# Minibinder design against a Gemella GrdX family protein

The target is a GrdX family protein from Gemella.

Target sequence: MKLITNNPRFSKEKFKDIEVEYHDIDYLEVLKKVRDYVHENWEVVTHPLYGSVKPNETIYRSVVIKESTDLDVASINLISEAVGTFEKFRKNKEVPHWTDRVKDDFSVIDHDLLSNAIKRIL

Starting binder sequence: HLSFEEIAEIFLELFSMDEESFDKILEEIAPNLYKDYIKSIYYLVKENPLSKKIKKRAAILAARIYIEGLENQ

The predicted pose of the binder on its target:
């Protein structure tokens, strides 16, 4: 399995049976990378928009994926909907110019949400 | 005059309340600017299995957003 993330709190972290793929990229580019993997016969394990924080509020996105033998139609639909939802929110409202302290708080919460999701998977 | 720490403790207490009680108090105390972002953090806390440590971090986040809303309004 892989964790695709732009959250730097994961960049040096190692999990058993999960490879961390960290990129210093924006939220949308994380979703696009997940979409590319899904089209290469990967499936989403966590919902691409997991967590209740809206795409126009947080800058961080982390998604767990796993290899599949076939194209997973459910994952195609989930990631396509996630991209559409992101574009809808960003079209209507820009992310506030958060201070570094606010951004750090968002990164801590994202890290906890996905670390706990990973523990439940494994 | 409340300190940052006192504001964060208030938000931690507010996150323990039901939605109706939270909404009433939030409408009374929060600036119009960023109010919806604070409300989104409430749902984050209620809808996810967060540890006590991370619930405190969410309260700190809400307090920072609240203060930035007051300063920019």
């Amino acid at each position: 399995m892989k964790l695709i993330t732009n959250n730097p709190r994961f960049s040096k972290e190692k999990f058993k049976d999960i490879e961390v793929e960290y990129h210093d990229i924006d939220y949308l580019e994380v979703l696009k990378k997940v979409r590319d993997y899904v089209h290469e016969n990967w499936e989403v394990v966590t919902h691409p928009l997991y967590g209740s924080v809206k795409p126009n509020e947080t800058i961080y996105r982390s998604v767990v994926i796993k290899e599949s033998t076939d194209l997973d139609v459910a994952s195609i639909n989930l990631i396509s909907e996630a991209v559409g939802t992101f574009e809808k929110f960003r079209k209507n409202k820009e992310v506030p110019h958060w201070t570094d302290r606010v951004k750090d708080d968002f990164s801590v919460i994202d890290h906890d949400l996905l670390s706990n999701a990973i523990k439940r998977i494994l | 005059h409340l300190s940052f720490e006192e504001i964060a403790e208030i938000f931690l207490e507010l996150f323990s309340m039901d939605e109706e009680s939270f909404d009433k108090i939030l409408e009374e105390i929060a600036p119009n600017l960023y109010k919806d972002y604070i409300k989104s953090i409430y749902y984050l806390v209620k809808e996810n299995p967060l540890s006590k440590k991370i619930k405190k971090r969410a309260a700190i986040l809400a307090a920072r957003i609240y203060i930035e809303g007051l300063e920019n309004q």

Every structure and binding outcome described here comes from computational prediction, not measurement.

## Hydrophobic positions in helices 3 and 4

The first design, L61K, is predicted to impair binding severely. In the starting binder, L61 of helix 4 rests against target V102, D105 and F106, whereas the lysine variant cannot be placed reliably. Burying a charge beside valine and phenylalanine probably costs more than the nearby aspartate can repay.

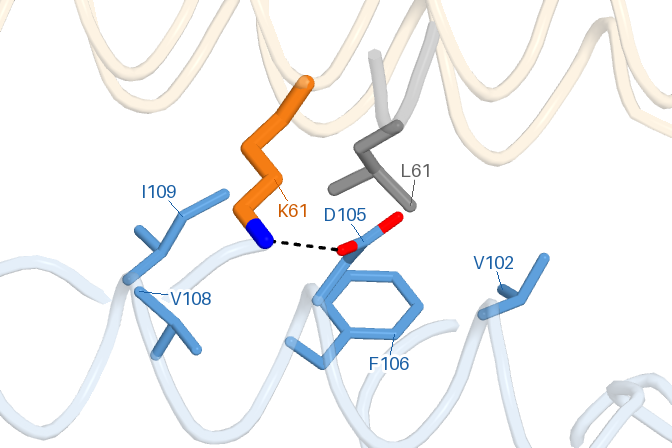
L61K near target V102, D105 and F106, with the old side chain gray, the new one orange and target residues blue. Dashes in these pictures mark polar contacts in a single prediction; the text goes by what most predictions agree on, which may be fewer bonds.

Y34F+Y43L+P49A+L61I is also predicted to impair binding greatly, and yields no dependable complex. Binder Y43 and P49 only graze the target, while Y34 lies against target P96 and W98, and L61 against V102 and F106. The latter two edits disturb more contact, but this design cannot separate their effects.

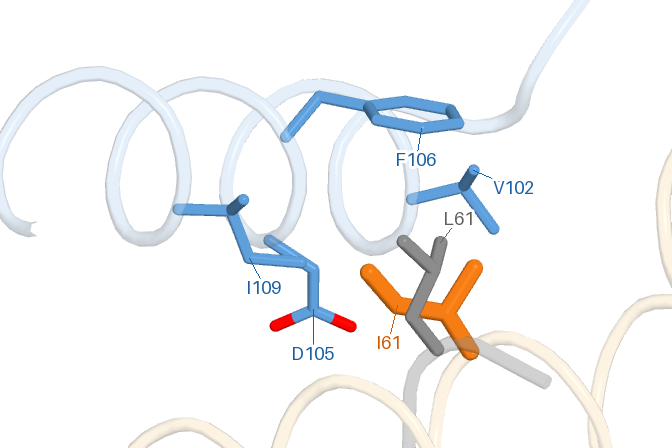
L61I beside target V102, D105, F106 and I109.

L44I is predicted to improve binding and becomes the parent sequence. The helix 3 leucine presses against target V53 and I109, while isoleucine only brushes G51, T58, I109 and L113. Elsewhere, binder D36 gains a salt bridge to target K93, though it also nears the like-charged E57, and binder S40 settles against E57. With lighter contact at the edited site, the benefit may come from how the helix sits.

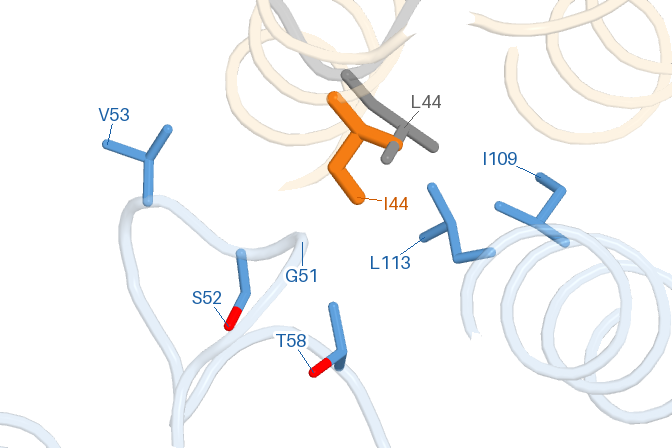
L44I among target G51, V53, T58, I109 and L113.

## Helix 3 and its flanking loops

With D36Y, predicted binding is badly impaired. The binder's aspartate pairs with target K93, which tyrosine hardly reaches, and binder S40 loses its snug fit against target E57. Losing the charge pair may contribute, as may the bulk of the ring.

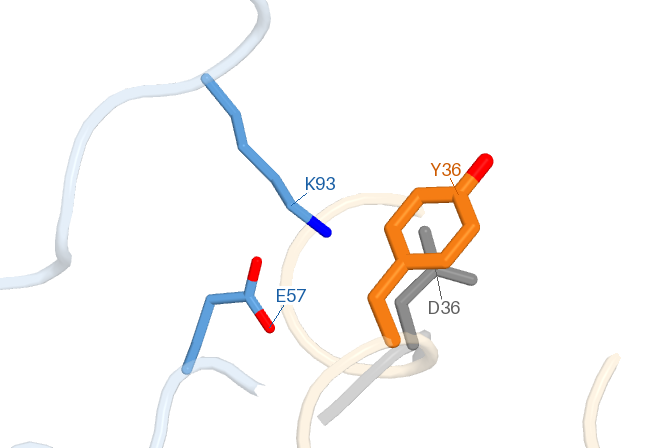
D36Y near target E57 and K93.

A8V+S16E+D36G+N48H is predicted to improve binding, and all four edits enter the parent sequence. Binder positions 8 and 16, in helix 1, have no lasting target contact before or after. Glycine at 36 gives up the salt bridge to target K93 but also removes a negative charge near E57, so that bridge appears dispensable. In the loop after helix 3, histidine keeps the asparagine's contact with target L113 and adds packing and a hydrogen bond with target Y50. Either of these two edits could help, but neither is isolated.

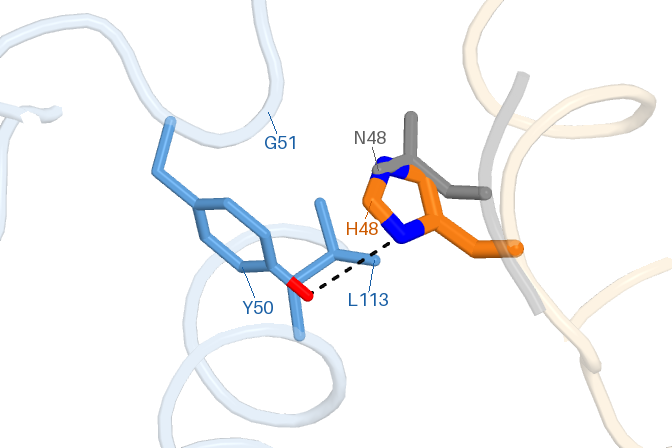
N48H beside target Y50, G51 and L113.

Predicted binding is sharply impaired by Y34W+Y37M+H48L+I60N, which has no reliable placement. The edits replace both binder tyrosines that meet target P96 and W98, along with the histidine bonded to target Y50. In the parent sequence, Y37 also hydrogen-bonds to the backbone of target N56, a role methionine is poorly suited to. Binder I60 only skims target D105. Any of these edits could contribute.

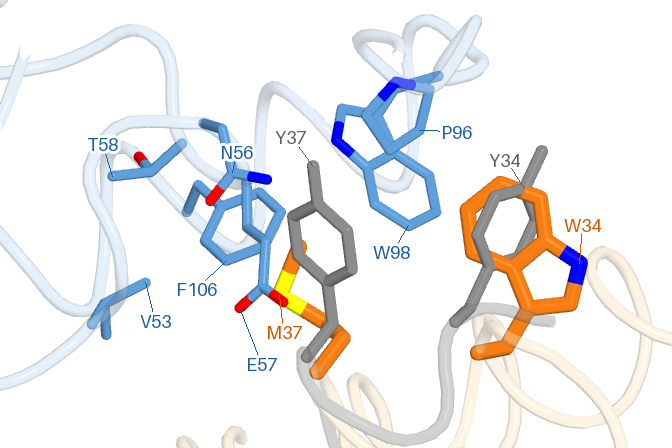
Y37M and Y34W near target N56, E57, P96 and W98.

K35I is predicted to impair binding heavily, leaving the complex uncertain. Binder K35, at the start of helix 3, has no persistent target contact, so the contacts do not explain this result. An effect on the binder's own fold is possible.

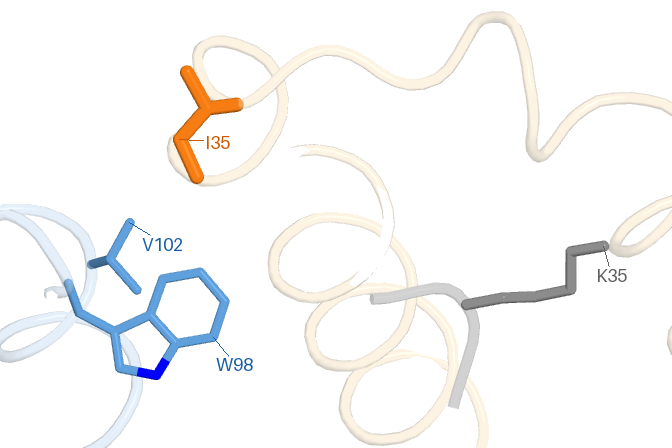
K35I laid onto the parent sequence's pose, with target W98 and V102.

For Y43D+I60V+L61D+E68N, the prediction is much impaired binding and no trustworthy complex. Binder Y43 lies against target V53, L61 against V102, F106 and I109, and E68 against W98, while I60 is peripheral. Short polar side chains suit these greasy surfaces poorly, and aspartate at 61 would also face target D105, though the individual effects are unknown.

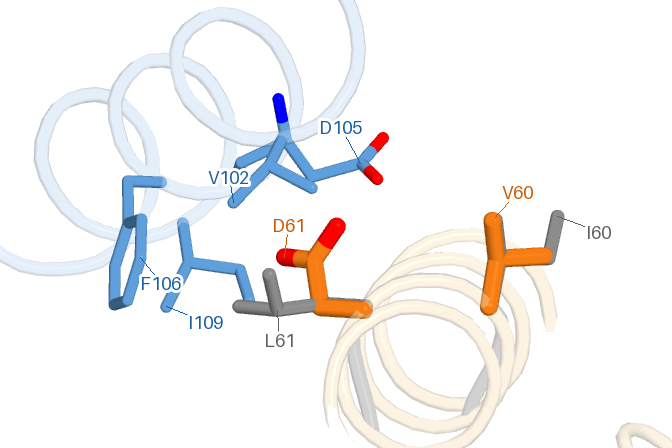
L61D and I60V laid onto the parent sequence's pose, near target V102, D105, F106 and I109.

## The edges of the interface

I54W is predicted to impair binding drastically. The isoleucine, early in helix 4, sits against target D112, and with tryptophan no convincing complex forms in the model. The large ring probably lacks room against the target's helix.

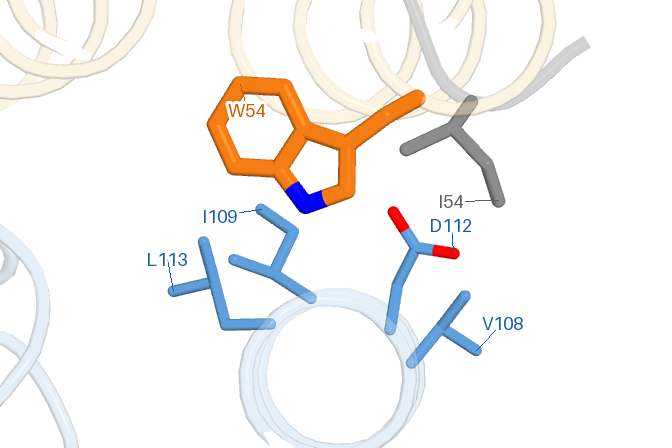
I54W near target V108, I109, D112 and L113.

G36I likewise brings a large predicted impairment. Glycine scarcely meets target E57, whereas isoleucine reaches K93, and binder E68 loses its contact with target W98. Together with the tyrosine result, this suggests that bulk at 36 shifts the binder unfavorably, even when it adds a contact.

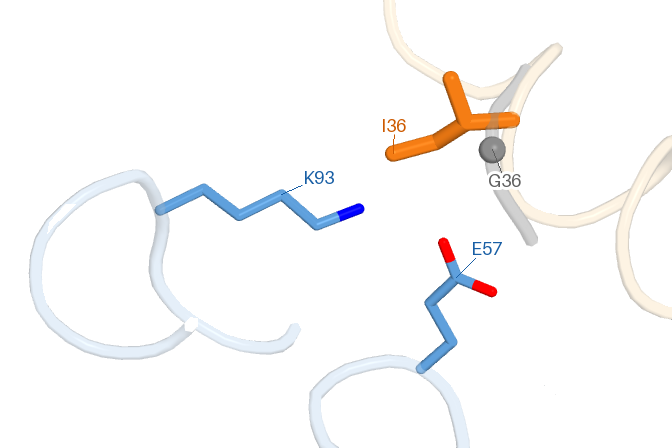
G36I beside target E57 and K93.

Y34F on its own is predicted to impair binding greatly. The loop tyrosine lies against target P96 and W98, but phenylalanine holds no lasting contact. Binder I65 also loses target F106, and binder E68 loses W98. The hydroxyl may help position the ring, although no hydrogen bond to the target is evident.

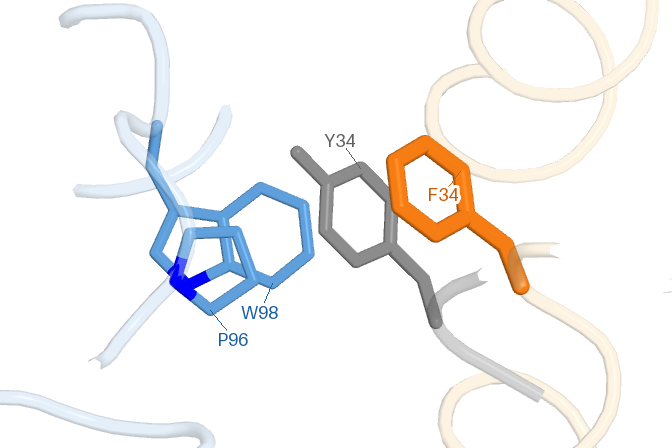
Y34F near target P96 and W98.

E68L is predicted to improve binding and is carried into the parent sequence. Near the end of helix 4, leucine keeps the glutamate's contact with target W98 and adds T99, while binder R57 regains close packing with target D105. A nonpolar side chain plausibly covers the tryptophan without the cost of stripping water from a carboxylate.

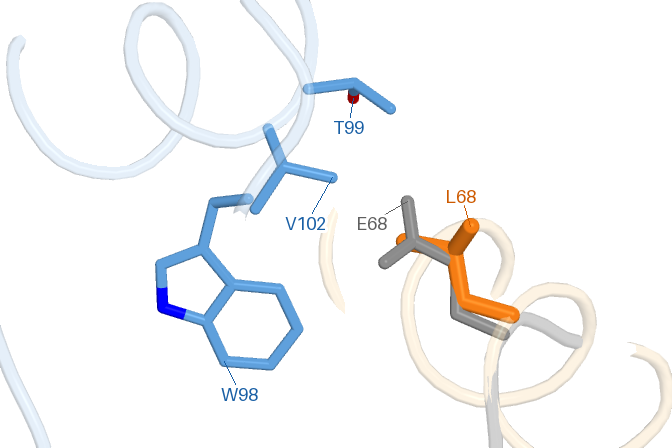
E68L beside target W98, T99 and V102.

## The middle of helix 4 and its neighbors

Y37T+A58D+L61E+L68I is predicted to impair binding severely, with no settled position on the target. Threonine is probably too short to replace binder Y37 across target E57, P96 and W98. Binder A58, which grazes target I109, and L61 both become acidic near a hydrophobic patch bordered by target D105. Isoleucine also reshapes the side chain facing target W98 and T99. No single edit can be blamed.

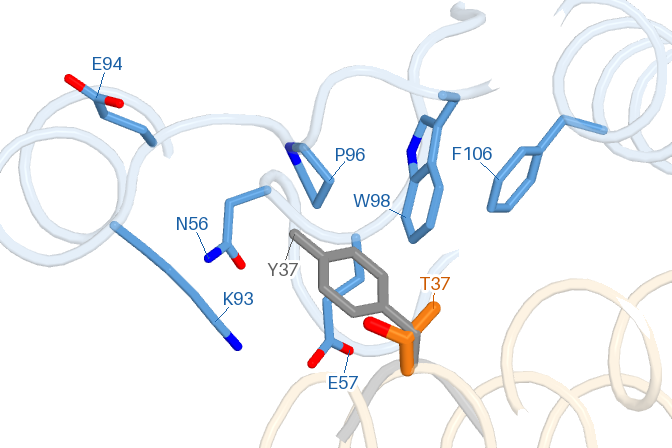
Y37T laid onto the parent sequence's pose, near target E57, P96 and W98.

L61I alone strongly impairs predicted binding. Isoleucine keeps the leucine's contacts with target D105 and F106 but trades V102 for I109, and binder R57 loses its salt bridge to target D104. Hydrophobicity seems insufficient here, since branching closer to the backbone apparently alters the fit.

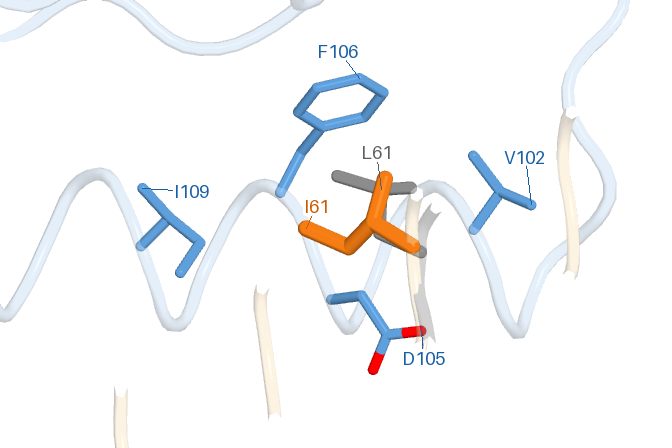
L61I among target V102, D105, F106 and I109.

R57H is predicted to impair binding, though less severely. The binder's arginine forms salt bridges with target D104 and D105 and lies along V108, whereas histidine retains only V108. Those charge pairs seem to outweigh the arginine's proximity to the positive target R9.

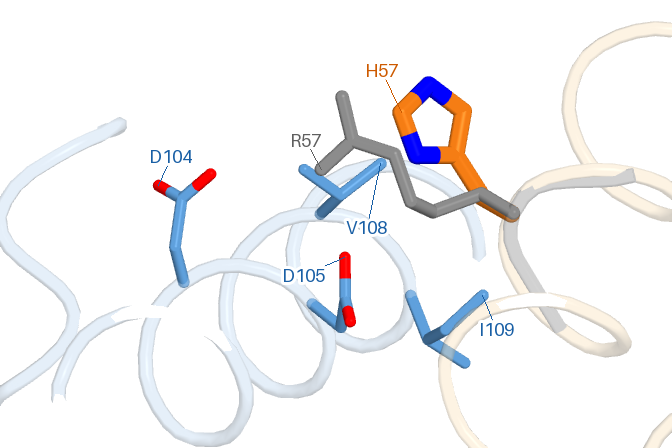
R57H near target D104, D105 and V108.

A large impairment of binding is predicted for S40N+R57H+A58F+L61V. Binder N40 preserves the serine's hydrogen bond to target E57, and binder F58 extends to target V53 and I109. Binder H57 bonds to target D112 but lacks the salt bridges, while V61, like isoleucine, misses target V102. Binder Y43 also loses target V53, and H48 leaves target Y50 and L113 for S52. The new contacts apparently fail to offset these losses.

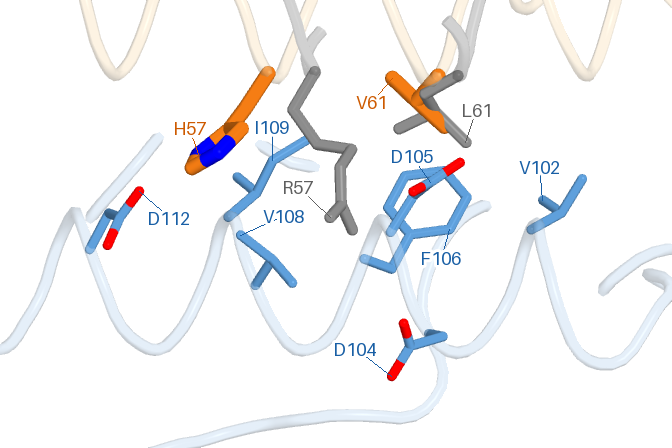
L61V and R57H near target V102, D104, D105, F106 and D112.

## The target loop around Y50 and V53

Y43F leaves predicted binding essentially unchanged. Either ring at this helix 3 position rests against target V53, so the hydroxyl appears unnecessary. The parent sequence keeps tyrosine.

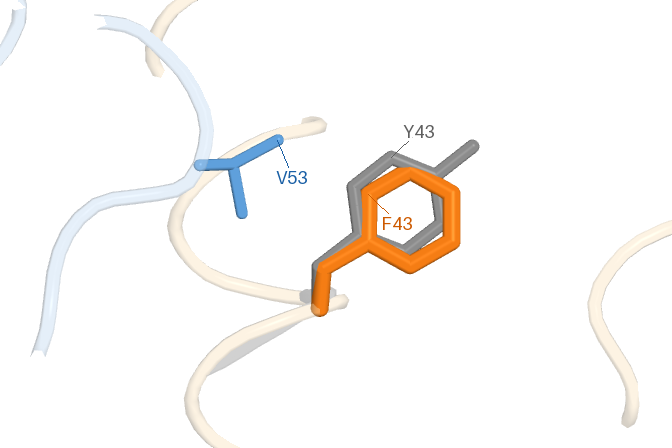
Y43F beside target V53.

H48F makes no appreciable difference to predicted binding. Phenylalanine keeps the histidine's contacts with target Y50 and L113 and adds G51, suggesting that either flat ring serves. Histidine stays in the parent sequence.

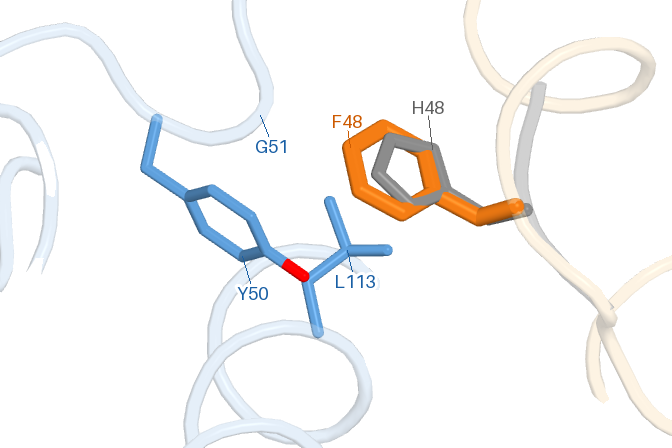
H48F beside target Y50, G51 and L113.

## What the predictions favor

The best design carries A8V+S16E+D36G+L44I+N48H+E68L. It is predicted to bind far better than the starting binder, and its interface is modelled with confidence.

Final binder sequence: HLSFEEIVEIFLELFEMDEESFDKILEEIAPNLYKGYIKSIYYIVKEHPLSKKIKKRAAILAARIYILGLENQ

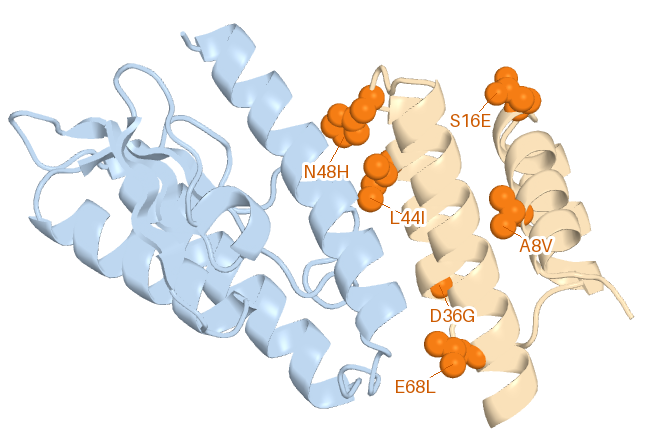
The whole final complex, with the target pale blue, the binder pale orange and side chains that differ from the start as orange spheres.

Along the target's helix, the predictions favor binder leucine at 61 against V102 and F106, and arginine at 57 paired with D104 and D105. Binder R64, never edited, also pairs with D105, and I54 fits against target D112. Around target W98, they favor binder tyrosine at 34 and leucine at 68, accompanied by Y37 and I65. Binder S40 supplies a hydrogen bond to target E57. Toward target Y50, V53 and L113, the modelled interface suits isoleucine at binder position 44 and rings at 43 and 48, where phenylalanine does about as well.

The predictions disfavor charge or beta-branching at binder position 61, bulky side chains at 36, tryptophan at 54, and losing either the hydroxyl of Y34 or the arginine at 57. They also favor keeping binder K35 over isoleucine, even though it makes no lasting contact with the target.